The surface this binder covers is mostly helical, a stretch of aromatic and aliphatic side chains with charged residues among them. It belongs to a Rapsyn myristoylation/linker region N-terminal domain-containing protein from Salmonidae, and the sequence here may be just one domain.

Target: MGQDQTKQQVEKGLKLYQANQTDKALHVWTKVLEKTSDPGGKFRVLGCLITAHSEMGKYKEMLKVKQRERESPCQIH

The binder is a 68-residue miniprotein that meets this surface with two helices and an N-terminal loop.

Starting binder: SSSSSSLSAEEIAELKAMLKKAKARVKRRLDELEAEGDEDDEEEIEELKAAYAAIEDTQKGLDELENQ

Predicted complex (target, then binder):
């Protein structure tokens, strides 16, 4: 998944989340996290997923997101 | 600001705000549970501590990106 598609999917998830379609937003962002080759986009979806799970009080799911990120070969540095 | 990761300065600022808000929420919940002192909350307290650390790790990565 390239930079342009990553940005589009991040924004799609934001619109879904703002529309109270939380499960759909999480699905979109999780797919971006799994597929993106863009390190910046990876940070954006991490922020979105962390924030959303924090707002829902689902800290086990937040930790699973961070574990998935650590298993990814895509590093910022 | 970094150009190698495709994050703009505006995107970095937005991420910082999101992570700060999430960390404050976790801290507030953690403080509430610790003040209660309820034995049944020990598992949630440990999860919150882990979540707080995970957010700080993400903040550190973002700070390193910004300061390259």

Every structure and outcome here is computed by a model, and none is measured at the bench. Each design is made from, and compared with, the best sequence so far, called the parent sequence.

## Design 1: position 25

Can p.Arg25Lys be regarded as beneficial for engaging the target?

Prediction: No, it is highly detrimental. In the binder's first helix, Arg25 rests against target Ser54 and Glu55. With lysine, the binder cannot be placed with confidence. The charge is the same, so arginine's reach or its broad hydrogen-bonding tip probably matters.

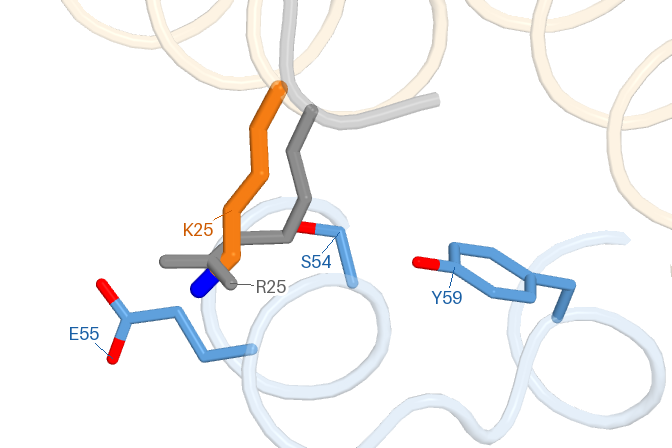
Binder p.Arg25Lys, with the old side chain gray, the new one orange, and target Ser54, Glu55 and Tyr59 blue. Each close-up shows one of several predicted models, with close polar atoms joined by dashes; the discussion ignores those that don't recur across predictions.

## Design 2: position 65

Would you keep p.Leu65Val or drop it?

Prediction: Drop it; modelled binding suffers badly. Leu65, late in the binder's second helix, lies against target Phe43, while the variant has no reliable placement. Valine is shorter and less suited to helices, and either property could be responsible.

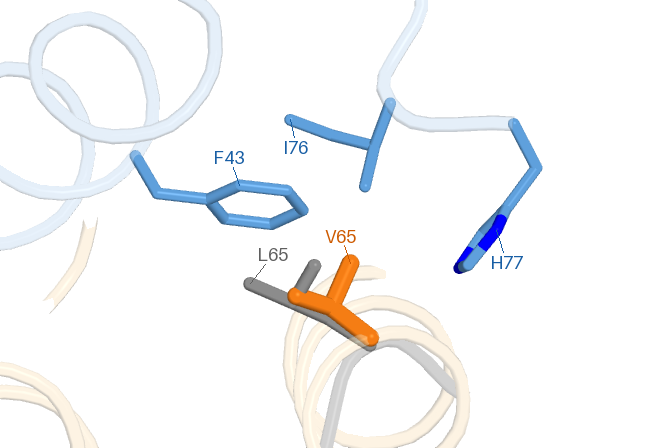
Binder p.Leu65Val, overlaid on the parent's pose, with target Phe43, Ile76 and His77.

## Design 3: position 21

What does p.Lys21Leu do to binding?

Prediction: It leaves expected binding about unchanged. Lys21 in the binder's first helix only grazes target Glu55, and leucine finds no lasting partner, so this charge seems to contribute little. The parent sequence stays.

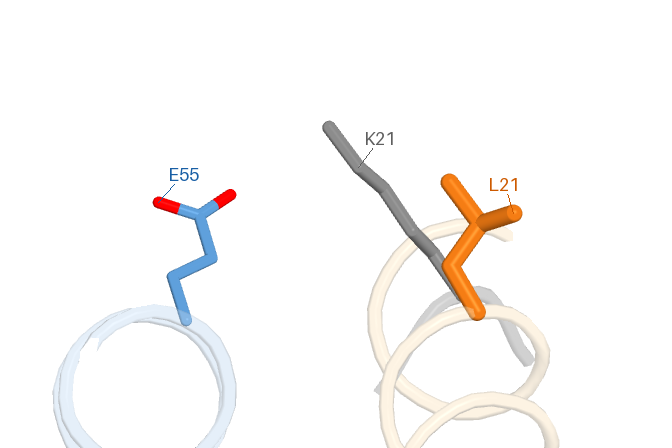
Binder p.Lys21Leu with target Glu55.

## Design 4: position 54

Does p.Ala54Val outperform the parent sequence?

Prediction: Yes, it does, and Val54 is carried forward. Both side chains meet target Lys66 from the second helix, but valine may offer more nonpolar surface to the lysine's hydrocarbon stem. The gain comes even though that lysine loses its packing with binder Asp57 and its hydrogen bond with binder Thr58.

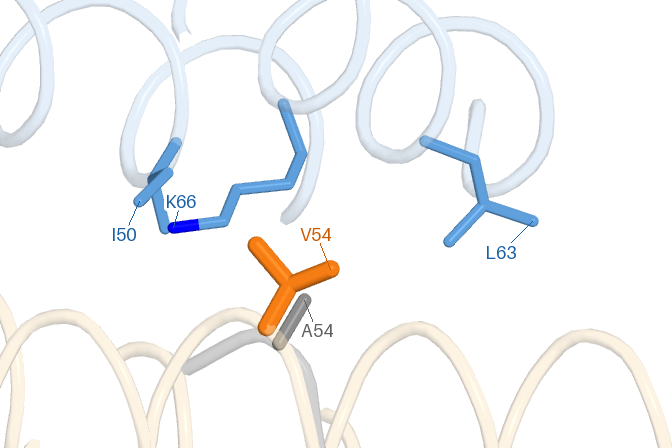
Binder p.Ala54Val with target Ile50, Leu63 and Lys66.

## Design 5: positions 7 and 18

Is p.Leu7Met + p.Met18His beneficial for engagement?

Prediction: No, the pair is strongly detrimental. In the binder's loop, Leu7 touches target Gly40 and Arg44, whereas methionine keeps only Arg44. In the first helix, binder Met18 covers target Gly47 and Cys48, whereas the more polar histidine meets Thr51. Binder Leu15 also shifts from target Phe43 to Gly47, and binder Ile55 loses target Ile50. Nonpolar packing appears disturbed, but the blame cannot be divided between the mutations.

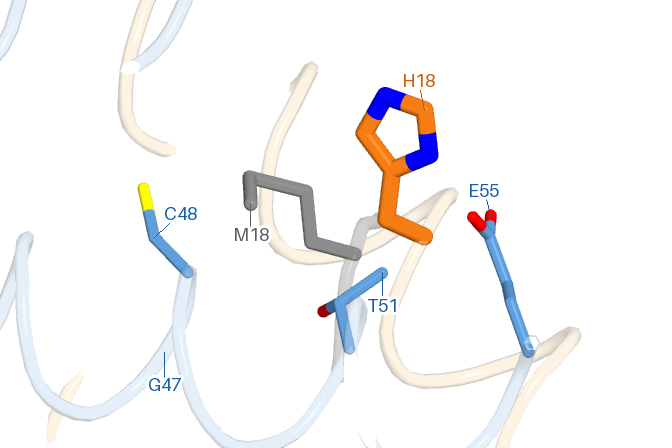
Binder p.Met18His with target Gly47, Cys48, Thr51 and Glu55.

## Design 6: position 58

Should we keep p.Thr58Gln or drop it?

Prediction: Drop it; computed binding suffers. Like threonine, glutamine contacts target Phe43 and Ile50 from the second helix, and it adds a hydrogen bond to Lys66. Binder Glu14 gains a salt bridge to target Arg44, and binder Leu15 replaces Met18 against target Gly47. However, binder Leu19 and Arg25 lose their packing against target Ile50 and Ser54, respectively, and binder Glu11 nears the target's like-charged Glu11. These costs may outweigh the new bonds.

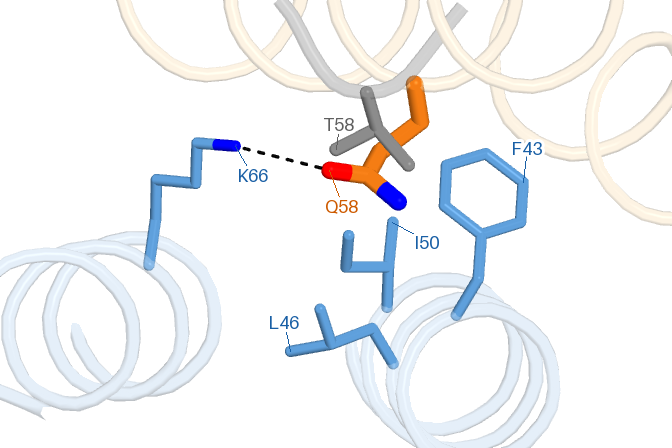
Binder p.Thr58Gln with target Phe43, Leu46, Ile50 and Lys66.

## Design 7: position 7

How does p.Leu7Val affect binding?

Prediction: It severely impairs modelled binding. Leucine spans target Gly40 and Arg44, but the shorter valine reaches only Gly40. Binder Met18 also loses target Gly47, and binder Leu19 loses target Ile50. Methionine likewise kept just one of leucine's partners, which suggests that this loop position needs to bridge both.

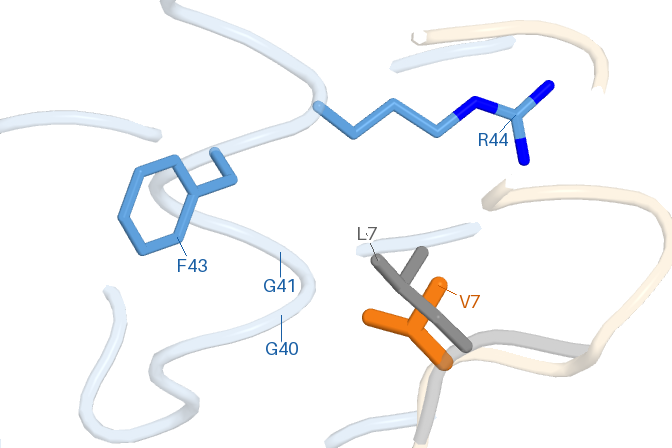
Binder p.Leu7Val with target Gly40, Gly41, Phe43 and Arg44.

## Design 8: position 61

Is it fair to say that p.Gly61Lys outperforms the parent sequence?

Prediction: No, it underperforms by a wide margin. Gly61 in the binder's second helix hardly meets target Phe43. Lysine reaches both Phe43 and Ile76 but brings its positive charge near target Lys66, while binder Met18 loses target Gly47. Repulsion or crowding plausibly overrides the added contact.

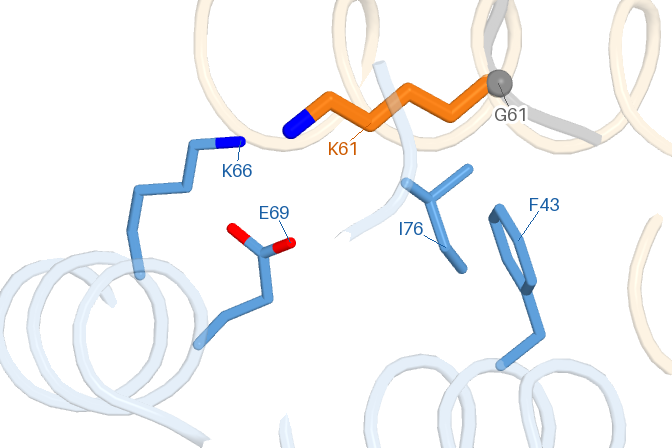
Binder p.Gly61Lys with target Phe43, Lys66, Glu69 and Ile76.

## Design 9: position 25

Can p.Arg25Glu be considered beneficial?

Prediction: No, it is detrimental. In this parent, binder Arg25 lies along target Ser54 and Glu55 and hydrogen-bonds to the serine. Glutamate merely brushes Ser54, although binder Ala51 gains target Met62. Since lysine also fares poorly, the loss of arginine's particular contacts is a likelier explanation than charge alone.

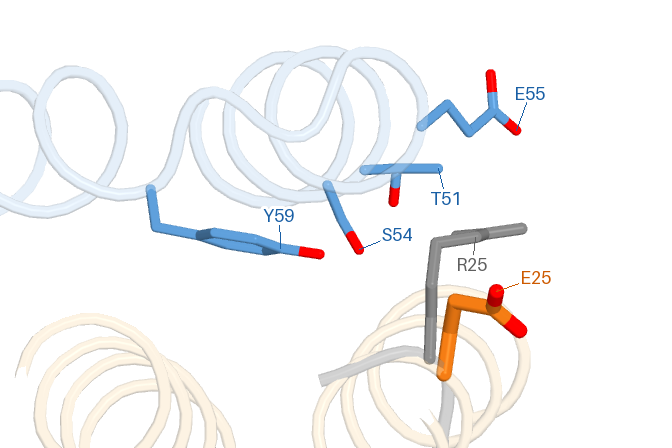
Binder p.Arg25Glu with target Thr51, Ser54, Glu55 and Tyr59.

## Design 10: position 22

Would you hold on to p.Ala22His or let it go?

Prediction: Let it go; expected binding falls sharply. Ala22 in the binder's first helix sits just within reach of target Ile50, Thr51 and Ser54. Histidine yields no trustworthy arrangement of the complex, perhaps because its ring cannot fit where a methyl group does.

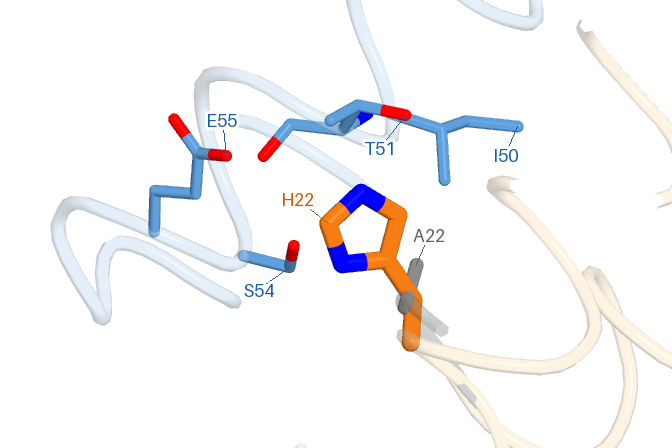
Binder p.Ala22His, overlaid on the parent's pose, with target Ile50, Thr51, Ser54 and Glu55.

## Design 11: position 48

What happens to binding with p.Leu48Ala?

Prediction: Modelled binding is enhanced, and Ala48 joins the parent sequence. Like leucine, alanine touches target Tyr59 from the second helix. Now binder Arg29 and Glu44 reach that ring too, and binder Arg25 forms a salt bridge with target Glu55. Trimming one side chain may let its neighbours settle closer.

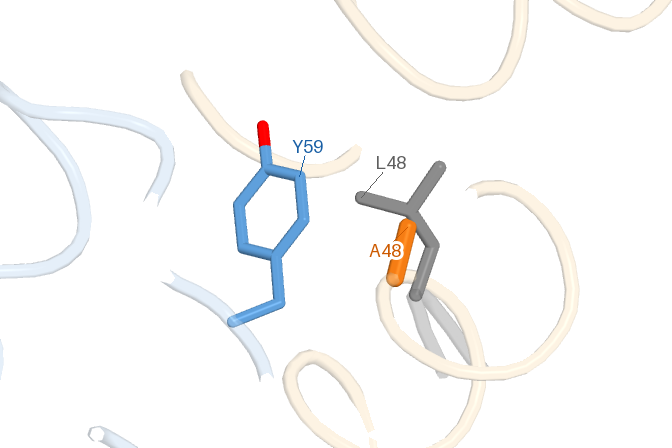
Binder p.Leu48Ala with target Tyr59.

## Design 12: positions 2 and 65

Does p.Ser2Pro + p.Leu65Tyr do better than the parent sequence?

Prediction: Yes, it outperforms the parent, and both mutations are kept. Binder position 2, in the loop, has no persistent target contact before or after. At position 65, leucine touches only target Phe43, while tyrosine also covers Pro39 and Gly40; binder Thr58 meanwhile loses Phe43. The broad ring is a plausible source of the gain, but neither mutation is tested alone.

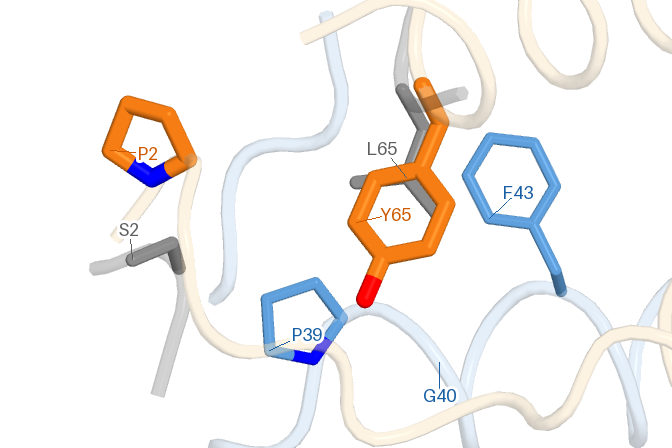
Binder p.Ser2Pro + p.Leu65Tyr with target Pro39, Gly40 and Phe43.

## Design 13: position 65

Does p.Tyr65Trp benefit engagement of the target?

Prediction: No, it is essentially inconsequential, so tyrosine stays. Both rings cover target Pro39, Gly40 and Phe43. This patch apparently accepts either aromatic side chain, with no reward for the larger one.

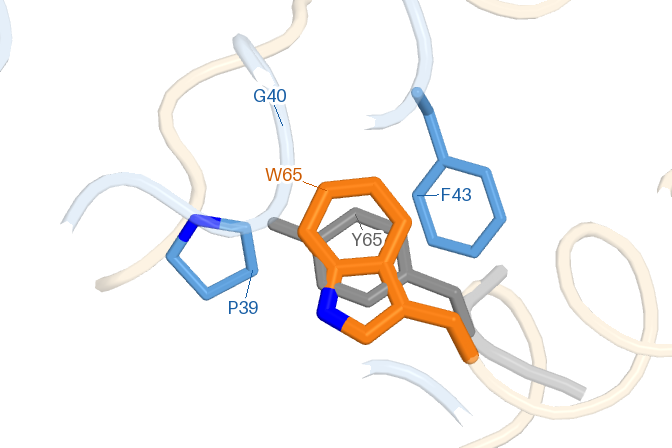
Binder p.Tyr65Trp with target Pro39, Gly40 and Phe43.

## Design 14: position 6

Is p.Ser6Gly one to keep or to drop?

Prediction: Either way; computed binding hardly shifts, and serine remains. Binder Ser6 hydrogen-bonds to target Asp38 and the backbone of Gly40, whereas glycine only skims target Gln3. Hydrogen bonds from a loop may be worth little when water can replace them.

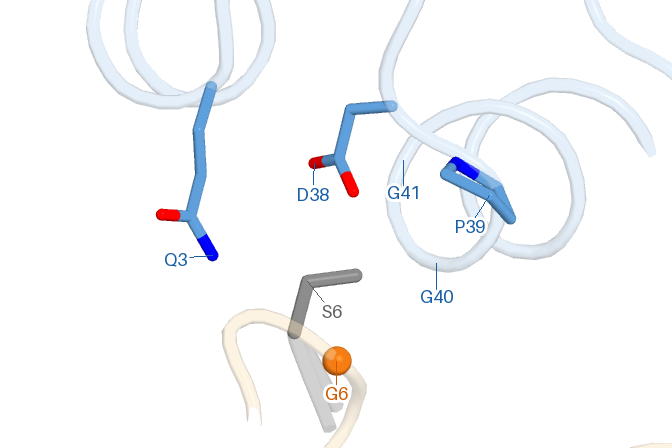
Binder p.Ser6Gly with target Gln3, Asp38, Pro39, Gly40 and Gly41.

## Design 15: position 44

What effect does p.Glu44Val have on binding?

Prediction: Expected binding stays much the same, and the mutation is not adopted. Glutamate and valine both lean on target Tyr59 from the second helix, suggesting that this contact does not require a charge.

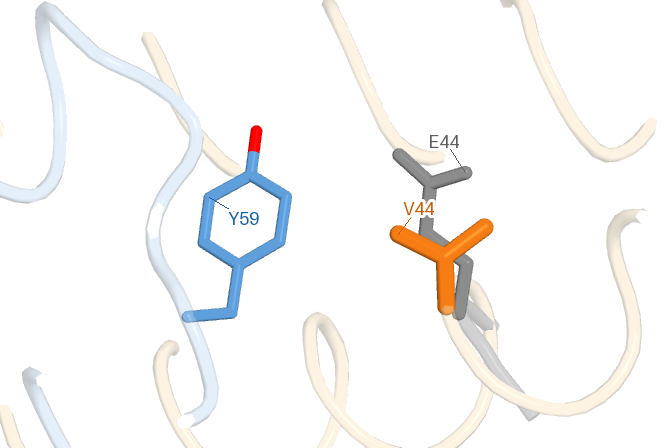
Binder p.Glu44Val with target Tyr59.

## Design 16: position 58

Does p.Thr58Gln outperform the present parent sequence?

Prediction: No, performance is on par, so threonine stays. Binder Thr58 now touches only target Ile50. Glutamine adds target Leu46, and binder Asp57 gains a salt bridge to target Lys66. The same mutation is harmful in design 6, so its effect seems to depend on the surrounding sequence.

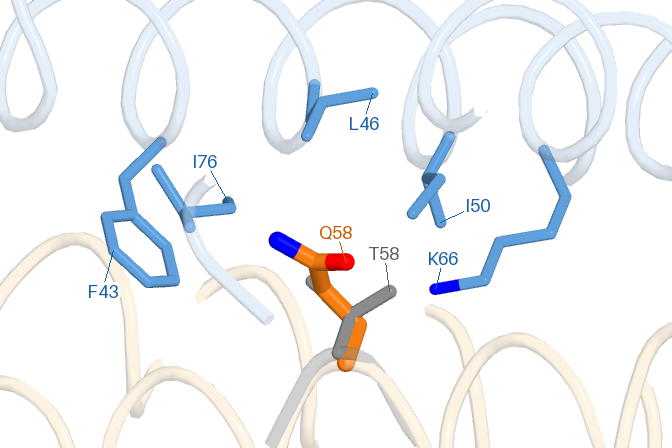
Binder p.Thr58Gln with target Phe43, Leu46, Ile50, Lys66 and Ile76.

## Design 17: positions 15 and 29

Can p.Leu15Arg + p.Arg29His be regarded as beneficial?

Prediction: No, it is very detrimental. In the binder's first helix, Leu15 nestles against target Phe43 and Arg44, but arginine makes only glancing contact with Arg44, Gly47 and Cys48. Further along, binder His29 preserves the contact with target Tyr59. Binder Glu44 loses that tyrosine, while binder Asp57 gains a salt bridge to target Lys66. Trading nonpolar packing for a positive charge beside target Arg44 could explain the result, though the mutations are not separated.

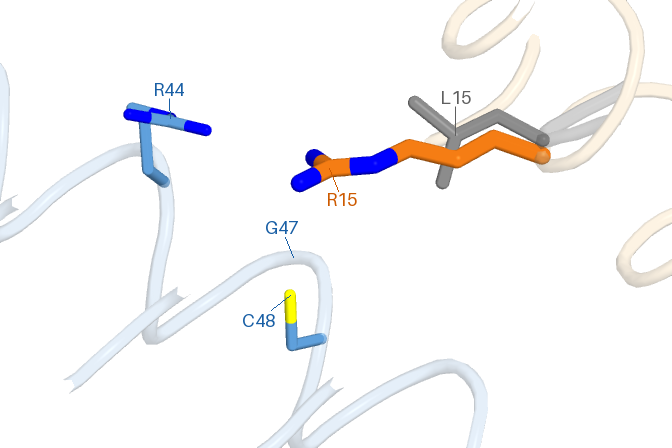
Binder p.Leu15Arg, with the parent overlaid on the new pose, and target Arg44, Gly47 and Cys48.

## Design 18: position 47

Would you keep or drop p.Glu47Ser?

Prediction: Either way; modelled binding scarcely moves, and the parent sequence stands. Both side chains lie on the second helix at the fringe of target Tyr59 and Lys60. With serine, binder Glu43 packs against Lys60 and forms a salt bridge to it, possibly making up for the missing charge.

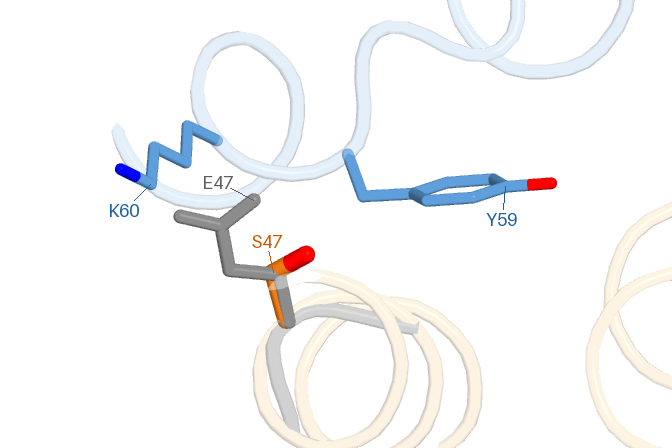
Binder p.Glu47Ser with target Tyr59 and Lys60.

## What the target wants

The best design carries p.Ser2Pro + p.Leu48Ala + p.Ala54Val + p.Leu65Tyr. It is predicted to bind far better than the starting binder, with a confidently modelled interface.

Final binder: SPSSSSLSAEEIAELKAMLKKAKARVKRRLDELEAEGDEDDEEEIEEAKAAYAVIEDTQKGLDEYENQ

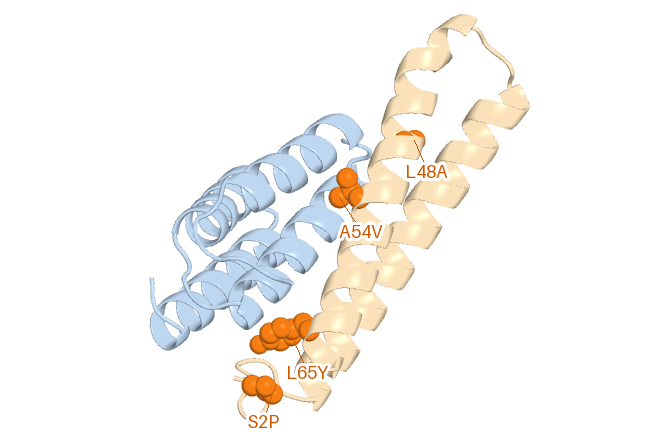
The whole final complex, with the target pale blue, the binder pale orange, and side chains that differ from the start as orange spheres.

The predictions favor nonpolar cover for the target from Pro39 to Ile50. That means binder Leu7 across target Gly40 and Arg44, binder Leu15 and Leu62 on target Phe43, binder Met18 over target Gly47 and Cys48, and binder Leu19 and Ile55 on target Ile50. At binder position 65, tyrosine and tryptophan serve about equally, though both are seen only alongside Pro2.

Further along, they favor arginine at binder position 25 for target Ser54 and Glu55, a small alanine at 48 beside target Tyr59, and valine at 54 against target Lys66. Binder positions 6, 21, 44 and 47 tolerate the substitutions tried, while position 58 depends on context.

Within the binder, the predictions argue against shortening residue 7 or 65 to valine, replacing Arg25 even with lysine, and putting a bulky histidine at 22 or a lysine at 61. More tentatively, since the evidence comes from paired mutations, they favor keeping polar and charged side chains out of positions 15 and 18.